Mutating a nanobody against a HEPN domain protein

The target is a HEPN domain-containing protein from the DPANN group.

Target sequence: MINSFKYYLSGGYVKKKTPDSEEAKALLEKAKNRLEYTKSREVNDKTSQFVLEDAYEAIRESAQALMSVKGFKPYSHEATISFIKEFYSSDFDEGEFHKFDRFRQLRNDSVYKAKTVANEDAKASVLFAIEFINKVNILLKSKK

Starting nanobody, numbered sequentially like the target: EVQLVESGGGLVQAGGSLRLSCVASGITGDLLSMAWYRQPPGNERDWVATILLEVLFYADSVKGRFTVSRDNAKNTLYLQMNSLEPEDTATYYCWDKQRRIWGQGTLVTVSS

Modelled complex:
């Protein structure tokens, strides 16, 4: 369950900082590079975990670029999702939030509970990352 | 020119079932990222379900009652709606995320 942005801000899971468009550009470029590497990977039983983790990390890095433009630094993955809901609700919808959160949970289960990642989940995470990062790129070019 | 045409809507009693179809025409390539949305009368368009490749996502309000499927040979997306409730009354739209195209919608009315 993702709480409100206010909840995470008051709890210290996100903190205000000086807006930094240069950092945002660097983060987005890093996310794009990670995505290109991730897209080049074969997805199979040995690699699916790492493909999902990298796809998710690219999504998170691009979301952090949006946070840097707005002057916030996240300290949890849930706070990052709550930020997008708070500041970009006209640009992302509930279906996109559900996908972001589902891939966060799958990544956490893989990392912390040693759960396997289905090949189809890894492939879907890559396609979602492509869609998500493209939207962030458009938003940052329009100086939102 | 790519077009999405929904069909299968109509009037149904609460507890009943309907199957919606969304036929894509004029496409080159697969229907990789497709979704169903609905707009209740006088309200905003709400997300219902997504099929992303073969992975399915459902809004909490429809999970367990609605099923999305896809037939790539027919370029058709389906929404099987079971255990319909009056709150499910809406115009249902399919959405092709990749091509950014909406269908025209099909009206579902669930009477109590």
């Amino acid at each position: 369950m993702i709480n409100s942005f206010k909840y995470y801000l008051s709890g210290g899971y996100v903190k205000k900082k000086t807006p930094d468009s240069e950092e945002a550009k660097a983060l987005l470029e890093k996310a794009k590079n990670r995505l290109e590497y991730t897209k080049s990977r074969e997805v199979n039983d040995k690699t699916s975990q790492f493909v999902l983790e990298d796809a998710y990390e690219a999504i998170r890095e691009s979301a952090q670029a949006l946070m840097s433009v707005k002057g916030f630094k996240p300290y949890s993955h849930e706070a990052t999702i709550s930020f997008i809901k708070e500041f970009y609700s006209s640009d992302f919808d509930e279906g996109e939030f559900h996908k972001f959160d589902r891939f966060r949970q799958l990544r956490n289960d893989s990392v912390y509970k040693a759960k396997t990642v289905a090949n189809e989940d890894a492939k879907a995470s890559v396609l979602f990352a492509i869609e998500f990062i493209n939207k962030v790129n458009i938003l940052l070019k329009s100086k939102k | 020119e790519v077009q999405l045409v929904e069909s299968g809507g109509g009037l149904v009693q609460a507890g009943g079932s309907l199957r919606l179809s969304c036929v894509a025409s004029g496409i080159t390539g697969d229907l990789l990222s497709m979704a169903w949305y609905r707009q209740p009368p006088g309200n905003e368009r709400d997300w219902v379900a997504t099929i992303l490749l073969e992975v399915l996502f459902y809004a909490d309000s429809v999970k367990g009652r609605f099923t999305v499927s896809r037939d790539n040979a027919k370029n058709t997306l389906y929404l099987q709606m079971n255990s319909l409730e009056p709150e499910d009354t809406a115009t249902y739209y399919c959405w092709d995320k990749q091509r950014r195209i909406w269908g025209q919608g099909t009206l579902v009315t669930v009477s109590s």

All structures here are computed, so every effect on binding is a prediction, not a measurement.

Q: The starting nanobody is the first incumbent, or best design so far. What happens when its CDR2 takes Thr50 to Ser and Phe57 to Arg?

A: Predicted affinity decreases sharply, and the mutant has no reliable pose. Thr50 only grazes the target's Lys99, but Phe57 lies against Lys99, Arg102 and Phe103. Arginine plausibly suits this positive patch poorly, though the mutations are not tested separately.

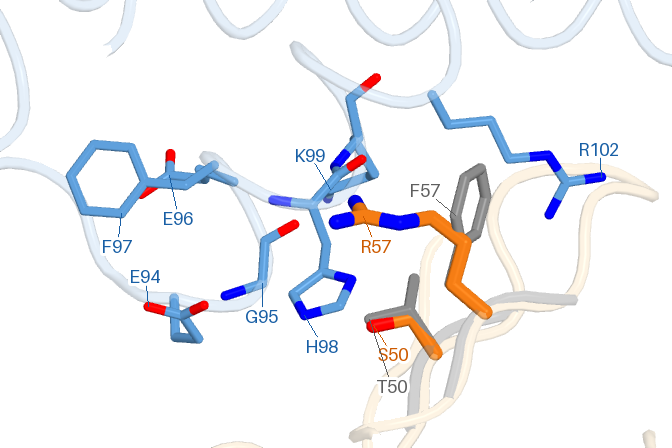
Phe57 to Arg and Thr50 to Ser on the incumbent's pose near target His98, Lys99 and Arg102, with old side chains gray, new ones orange and target residues blue. Throughout, dashed lines are the polar contacts of just the one model drawn; the text counts only contacts that most of the models share.

Q: What about Ser33 to Arg in CDR1, with Leu53 to Ile and Leu56 to Thr in CDR2?

A: Computed binding goes far down. In the incumbent, Ser33 hydrogen-bonds to the target's Glu131, Leu53 rests on Lys123 and Leu127, and the Leu56 backbone bonds to Arg102. The mutant cannot be placed with confidence, so which contacts fail is unknown.

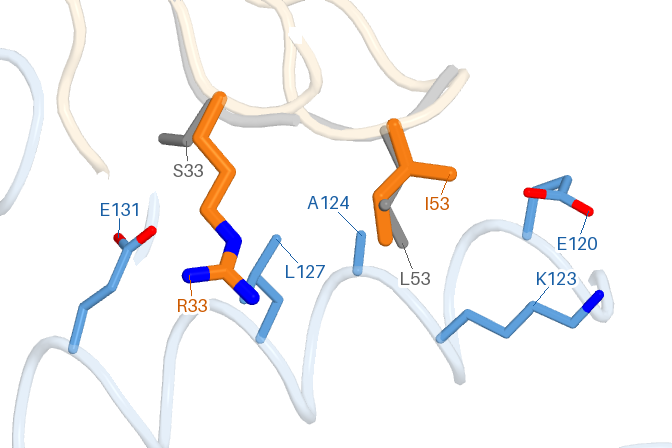
Leu53 to Ile and Ser33 to Arg on the incumbent's pose, near target Lys123, Leu127 and Glu131.

Q: How does CDR2 respond to Leu52 to Ile, Leu56 to Tyr and Phe57 to Asp?

A: The modelled interface deteriorates, leaving no dependable pose. Leu52 normally covers the target's Ala124 and Leu127, where isoleucine's earlier branch may fit differently. Aspartate complements the charge of target Lys99 and Arg102 but gives up the ring that packs against them.

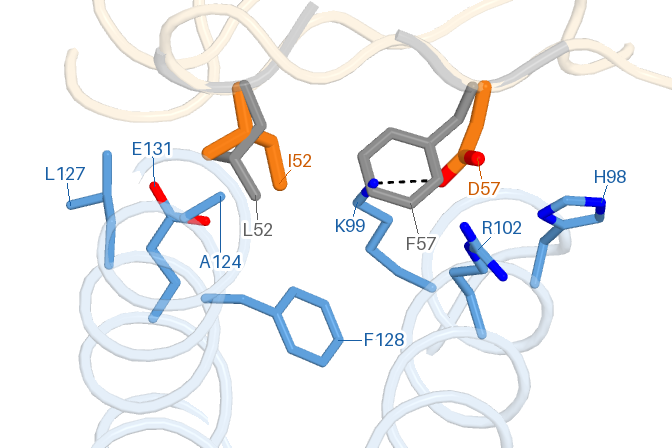
Leu52 to Ile and Phe57 to Asp near target Lys99, Arg102, Ala124 and Leu127.

Q: What follows from Ser33 to Gly with Phe57 to Ile?

A: The pair is predicted to weaken binding greatly, and placement is uncertain. Glycine lacks the hydroxyl that serine offers the target's Glu131. Isoleucine stays hydrophobic but may not replace a broad, flat ring against target Lys99, Arg102 and Phe103.

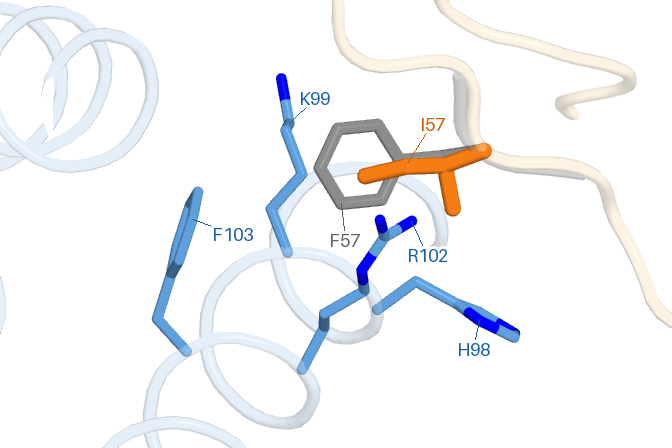
Phe57 to Ile on the incumbent's pose, near target Lys99, Arg102 and Phe103.

Q: What is the effect of Ser33 to Asp in CDR1 and Lys97 to Ser in CDR3?

A: Predicted affinity increases greatly, and this mutant becomes the incumbent. Asp33 trades serine's hydrogen bond with the target's Glu131 for a salt bridge to Lys99, although it stays against the like-charged Glu131. Ser97 only brushes target Lys99, giving up lysine's salt bridge to Glu96 and packing on Glu131, but also its closeness to the positive Lys135.

Elsewhere, binder Leu32 gains packing on target Leu127, while binder Tyr37 and Trp95 gain hydrogen bonds to the target's Gly95 backbone and Asp93, respectively. A more negative binder probably suits the nearby lysines, but neither mutation can take sole credit.

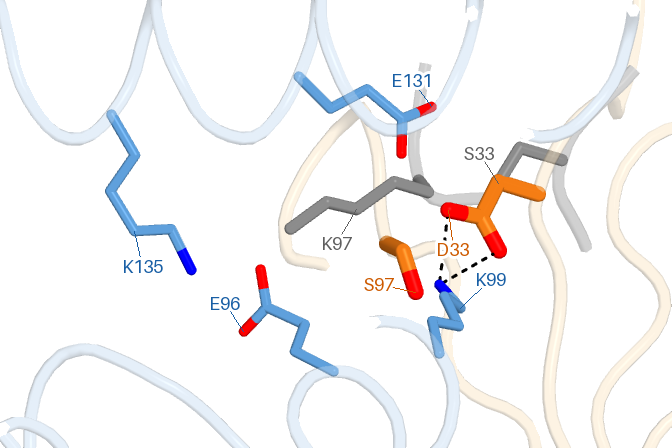
Lys97 to Ser and Ser33 to Asp near target Glu96, Lys99, Glu131 and Lys135.

Q: How does the new incumbent take Val55 to Tyr and Phe57 to Asp in CDR2, plus Gln98 to Asn in CDR3?

A: Computed binding drops steeply. Val55 nestles against the target's Glu120, Asp121 and Ala124; the bulkier tyrosine keeps Ala124 and reaches Arg102 instead. Asp57 forms a salt bridge to target Arg102 but loses the ring's packing, while Asn98 preserves glutamine's contacts with target Glu131. The new charge pair apparently cannot repay the lost packing.

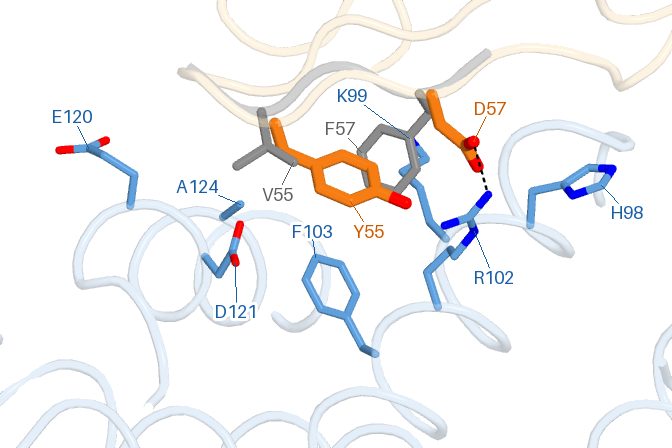
Val55 to Tyr and Phe57 to Asp near target Arg102, Glu120, Asp121 and Ala124.

Q: Suppose Phe57 to Asp comes with Leu53 to Tyr and Leu56 to Thr?

A: The modelled interface deteriorates badly. Tyr53 keeps the target's Lys123 and adds Glu120 and Ala124, but leaves the hydrophobic Leu127. Thr56 retains the backbone bond to target Arg102, which needs no particular side chain. Asp57 merely skims target His98 and Arg102, so lost packing is again a likely cause.

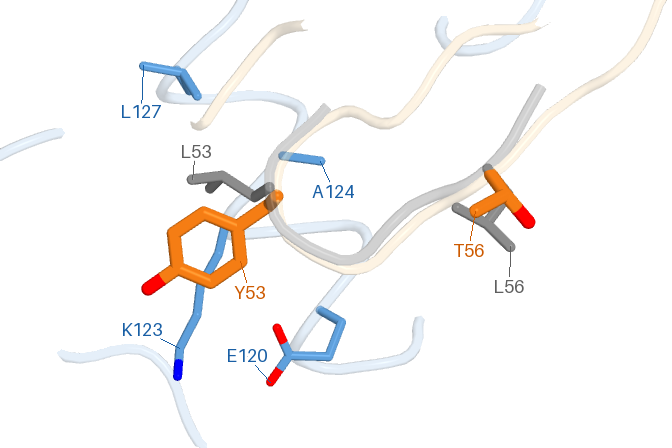
Leu53 to Tyr and Leu56 to Thr near target Glu120, Lys123, Ala124 and Leu127.

Q: What do Asp33 to Ala, Leu56 to Pro and Phe57 to Tyr do?

A: They are predicted to diminish binding severely, with no trustworthy pose. Alanine cannot form the salt bridge to the target's Lys99, and proline may distort the backbone that bonds to Arg102. Those changes obscure the effect of tyrosine's added hydroxyl.

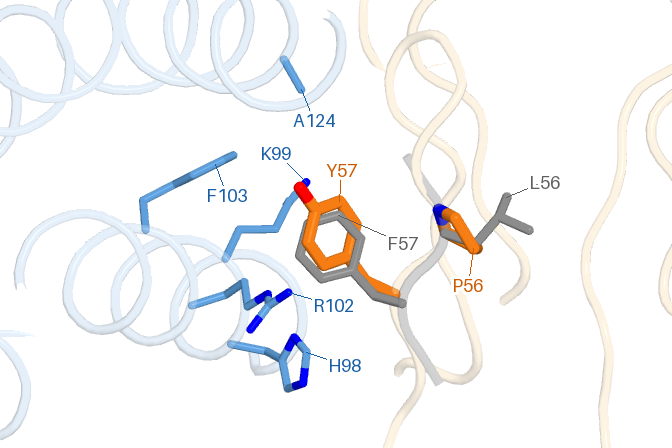
Phe57 to Tyr and Leu56 to Pro near target Lys99, Arg102 and Phe103.

Q: How does the binder fare with Leu53 to Asn and Leu56 to Glu?

A: Predicted affinity decreases. Glu56 keeps the backbone bond to the target's Arg102 without gaining a salt bridge. The polar Asn53 touches target Ala124 in place of Lys123 and Leu127, suggesting that leucine's hydrophobic cover is missed.

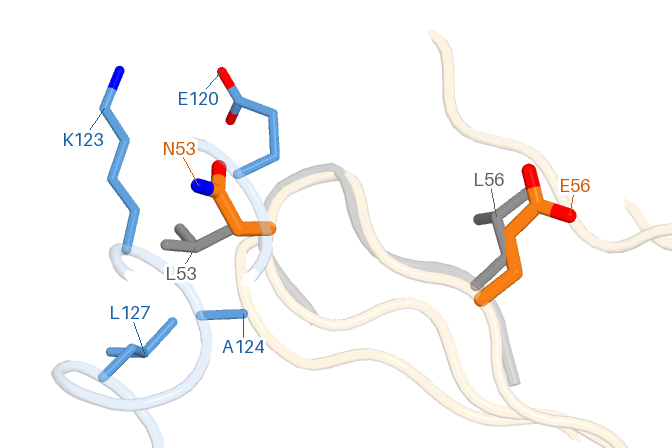
Leu53 to Asn and Leu56 to Glu near target Lys123, Ala124 and Leu127.

Q: What comes of Leu32 to Ile in CDR1 with Phe57 to Asn?

A: Computed binding goes down heavily, and no convincing pose emerges. Isoleucine reshapes the side chain that meets the target's Leu127. The more drastic change is the small, polar asparagine, which probably cannot span target Lys99, Arg102 and Phe103.

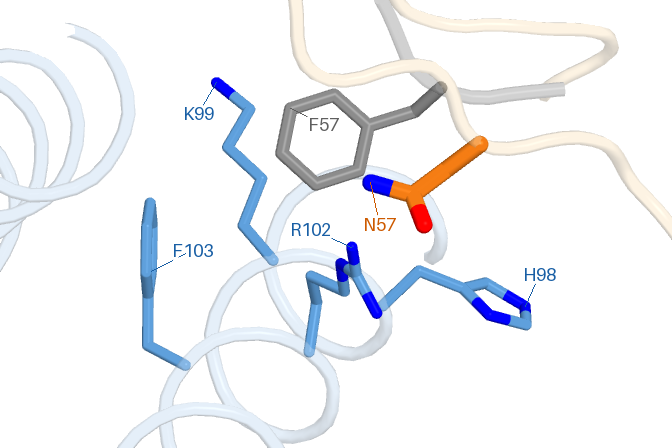
Phe57 to Asn near target His98, Lys99, Arg102 and Phe103.

Q: What if Asp33 to Lys joins Glu54 to Ala and Phe57 to Tyr?

A: This combination is predicted to weaken binding greatly, and its pose is unresolved. Glu54 in CDR2 hardly reaches the target's Glu120, so it has little contact to lose. Lys33 could in principle pair with target Glu131, but it replaces the attraction to Lys99 with likely repulsion.

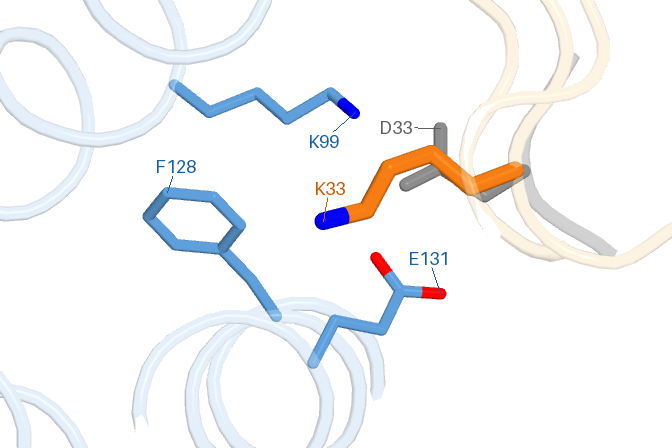
Asp33 to Lys on the incumbent's pose, near target Lys99, Phe128 and Glu131.

Q: And Leu32 to Phe, Val55 to Ala and Phe57 to Tyr?

A: The modelled interface deteriorates, and the binder shifts. On the target, Phe32 meets Glu120 instead of Leu127, Ala55 leaves valine's patch for Arg102, and Tyr57 keeps Arg102 but exchanges Lys99 and Phe103 for His98.

Binder Trp47, Ser97 and Gln98 gain contacts with target Asp93, Lys99 and Leu127, respectively, while Asp33 leaves target Glu131 and Tyr37 loses its bond to the Gly95 backbone. The new arrangement seems to fit less well overall.

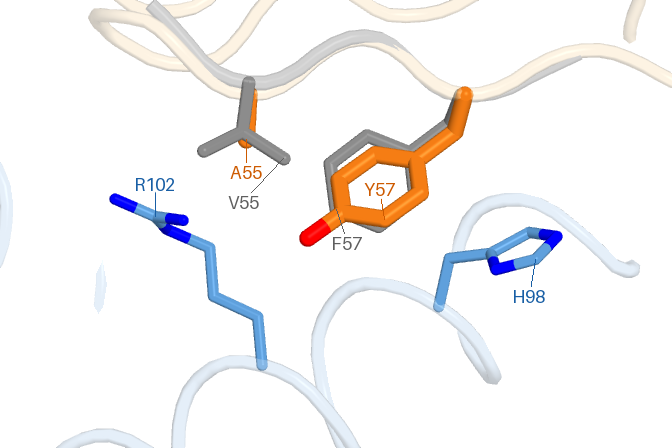
Phe57 to Tyr and Val55 to Ala near target His98 and Arg102, with the old binder laid onto the new pose.

Q: What results from Asp30 to Gly in CDR1, Leu56 to Lys in CDR2 and Trp95 to His in CDR3?

A: Computed binding goes up, and the incumbent takes on all these mutations. Position 30 has no stable target contact before or after. Lys56 loses the backbone bond to the target's Arg102, and His95 only grazes Asp93, to which tryptophan hydrogen-bonds. These contacts do not explain the gain, though they suggest neither bond is essential.

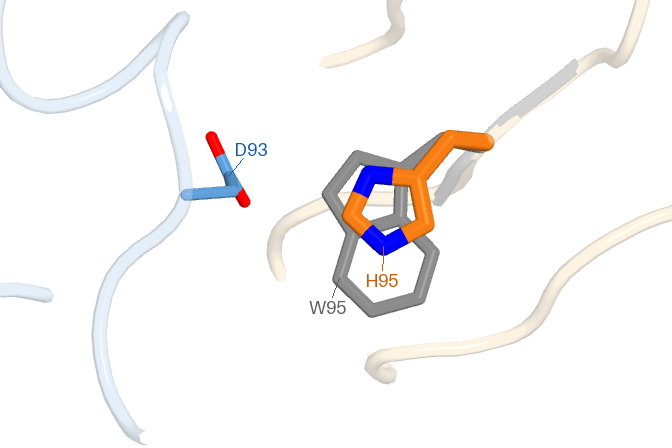
Trp95 to His beside target Asp93.

Q: How does this incumbent respond to Asp33 to Asn and Leu53 to Ile?

A: Predicted affinity decreases. The neutral Asn33 hydrogen-bonds to the target's Glu131 but loses the Lys99 salt bridge. Ile53 keeps leucine's partners and adds target Ala124, and Phe57 regains Phe103, a contact the incumbent lacks. However, binder Leu32, Tyr37 and Leu52 lose their contacts with target Leu127, Gly95 and Lys99, respectively. Since asparagine is nearly aspartate's shape, the result suggests that charge matters at 33, though Ile53 may contribute.

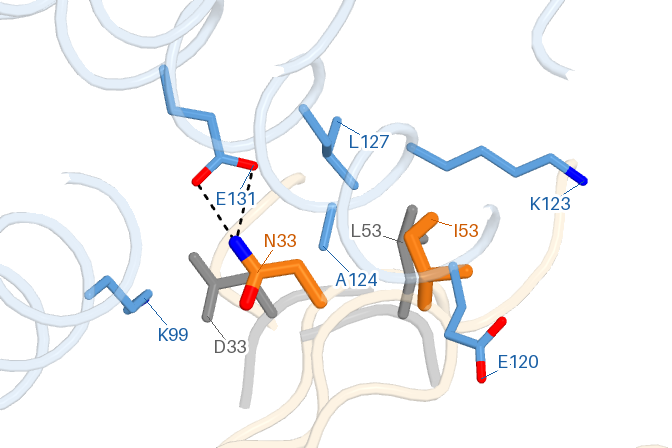
Leu53 to Ile and Asp33 to Asn near target Lys99, Ala124, Leu127 and Glu131.

Q: What happens with Asp33 to Tyr, Leu52 to Met and Phe57 to Ser?

A: The modelled interface deteriorates drastically, with no credible pose. Leu52 in the incumbent bridges the target's Lys99, Phe103, Ala124 and Leu127, while Asp33 and Phe57 also hold Lys99. Changing them together probably undoes the grip on that lysine.

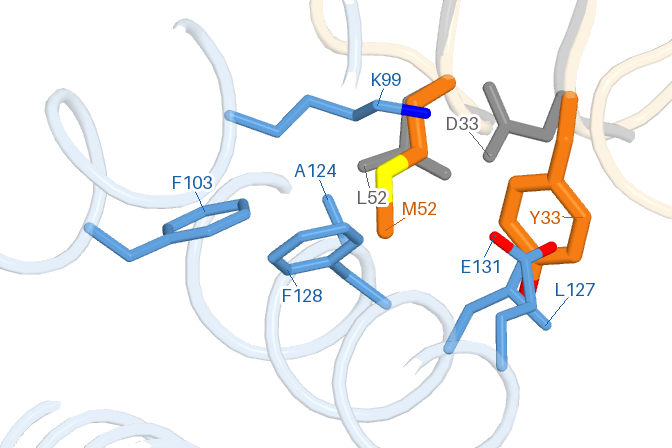
Leu52 to Met and Asp33 to Tyr on the incumbent's pose, near target Lys99, Phe103, Leu127 and Glu131.

Q: What is the effect of Leu52 to Ser and Leu53 to Arg?

A: They are predicted to diminish binding greatly, and the mutant's position is unclear. Serine is likely too small and polar to cover the target's Phe103, Ala124 and Leu127, and arginine would bring positive charge beside Lys123.

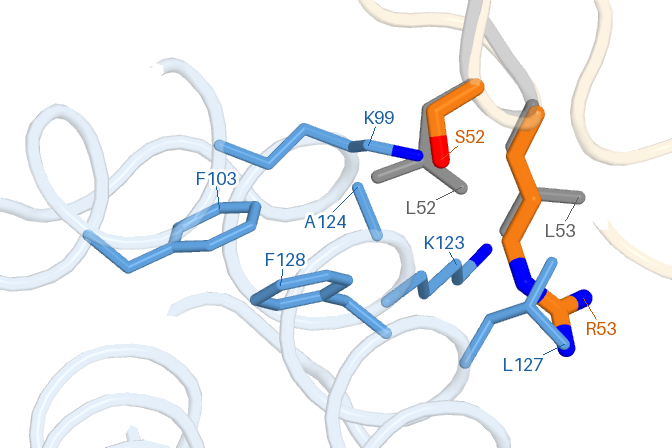
Leu52 to Ser and Leu53 to Arg on the incumbent's pose, near target Phe103, Lys123 and Leu127.

Q: How about Asp33 to Ser, Thr50 to Gly and Phe57 to Ala?

A: Computed binding goes far down, without a settled pose. Each original side chain touches the target's Lys99, Asp33 by a salt bridge and the others by packing. The smaller, neutral replacements presumably leave it poorly supported.

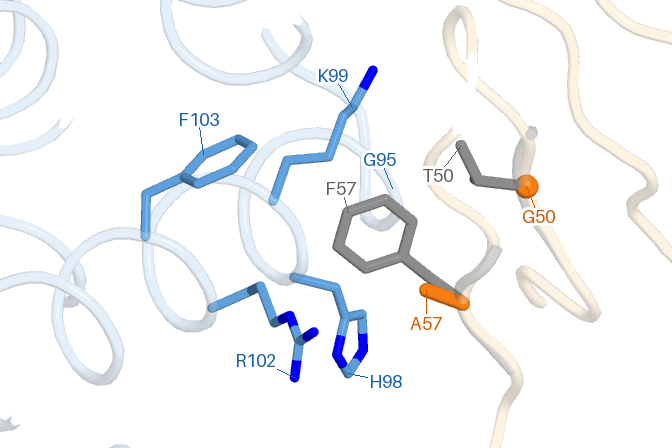
Phe57 to Ala and Thr50 to Gly on the incumbent's pose, near target His98, Lys99 and Arg102.

Q: What follows from Thr50 to Gly and Leu53 to Met, with Arg100 to Lys in CDR3?

A: Predicted affinity decreases markedly. Met53 keeps leucine's partners and adds the target's Ala124, and Lys100 swaps arginine's closeness to target Lys135 for a salt bridge to Glu131. Yet Gly50 loses threonine's packing on target Lys99, Asp33 leaves Glu131, and Tyr37 loses its bond to the Gly95 backbone. These losses may outweigh the new charge pair.

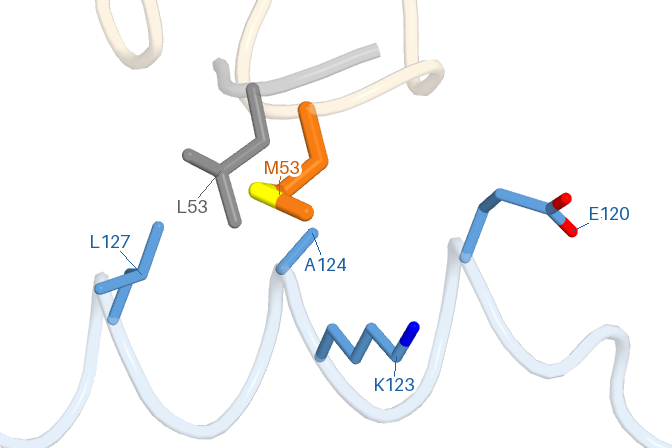
Leu53 to Met near target Glu120, Lys123, Ala124 and Leu127.

The best design overall carries Asp30 to Gly, Ser33 to Asp, Leu56 to Lys, Trp95 to His and Lys97 to Ser. Its interface is confidently modelled, and its predicted binding far exceeds that of the start.

Final sequence: EVQLVESGGGLVQAGGSLRLSCVASGITGGLLDMAWYRQPPGNERDWVATILLEVKFYADSVKGRFTVSRDNAKNTLYLQMNSLEPEDTATYYCHDSQRRIWGQGTLVTVSS

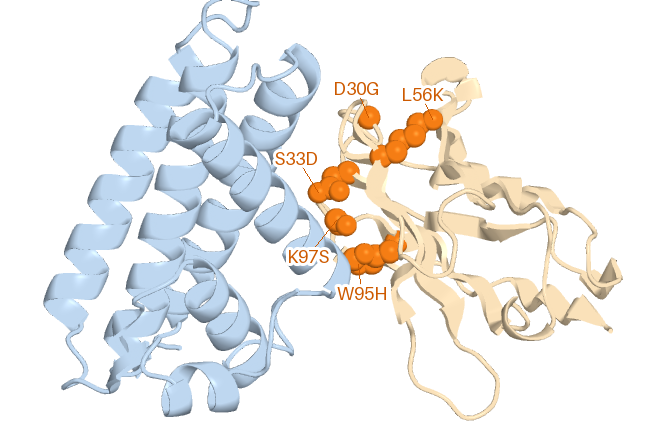
The final complex, with the target pale blue, the binder pale orange and side chains that differ from the start as orange spheres.

Against this mostly helical site, the predictions favor surrounding the target's Lys99 with a negative Asp33 and the packing of Thr50, Leu52 and Phe57. They favor leucines at binder positions 32, 52 and 53 over target Leu127 and its neighbors, and a compact Val55 against Glu120, Asp121 and Ala124. The framework's Tyr37 hydrogen-bonds to target Asp93 and the Gly95 backbone, Trp47 packs on Glu94, Gly95 and His98, and Gln98 in CDR3 rests on Glu131. A small, neutral residue at binder position 97 accompanies the largest predicted gain.

The predictions argue against removing or reversing the charge at 33, shrinking Thr50, making 52 or 53 polar, and trading packing for a salt bridge. Every mutant that replaces Phe57 fares worse, even with tyrosine. Because mutations always come in groups, these preferences are inferences from recurring patterns.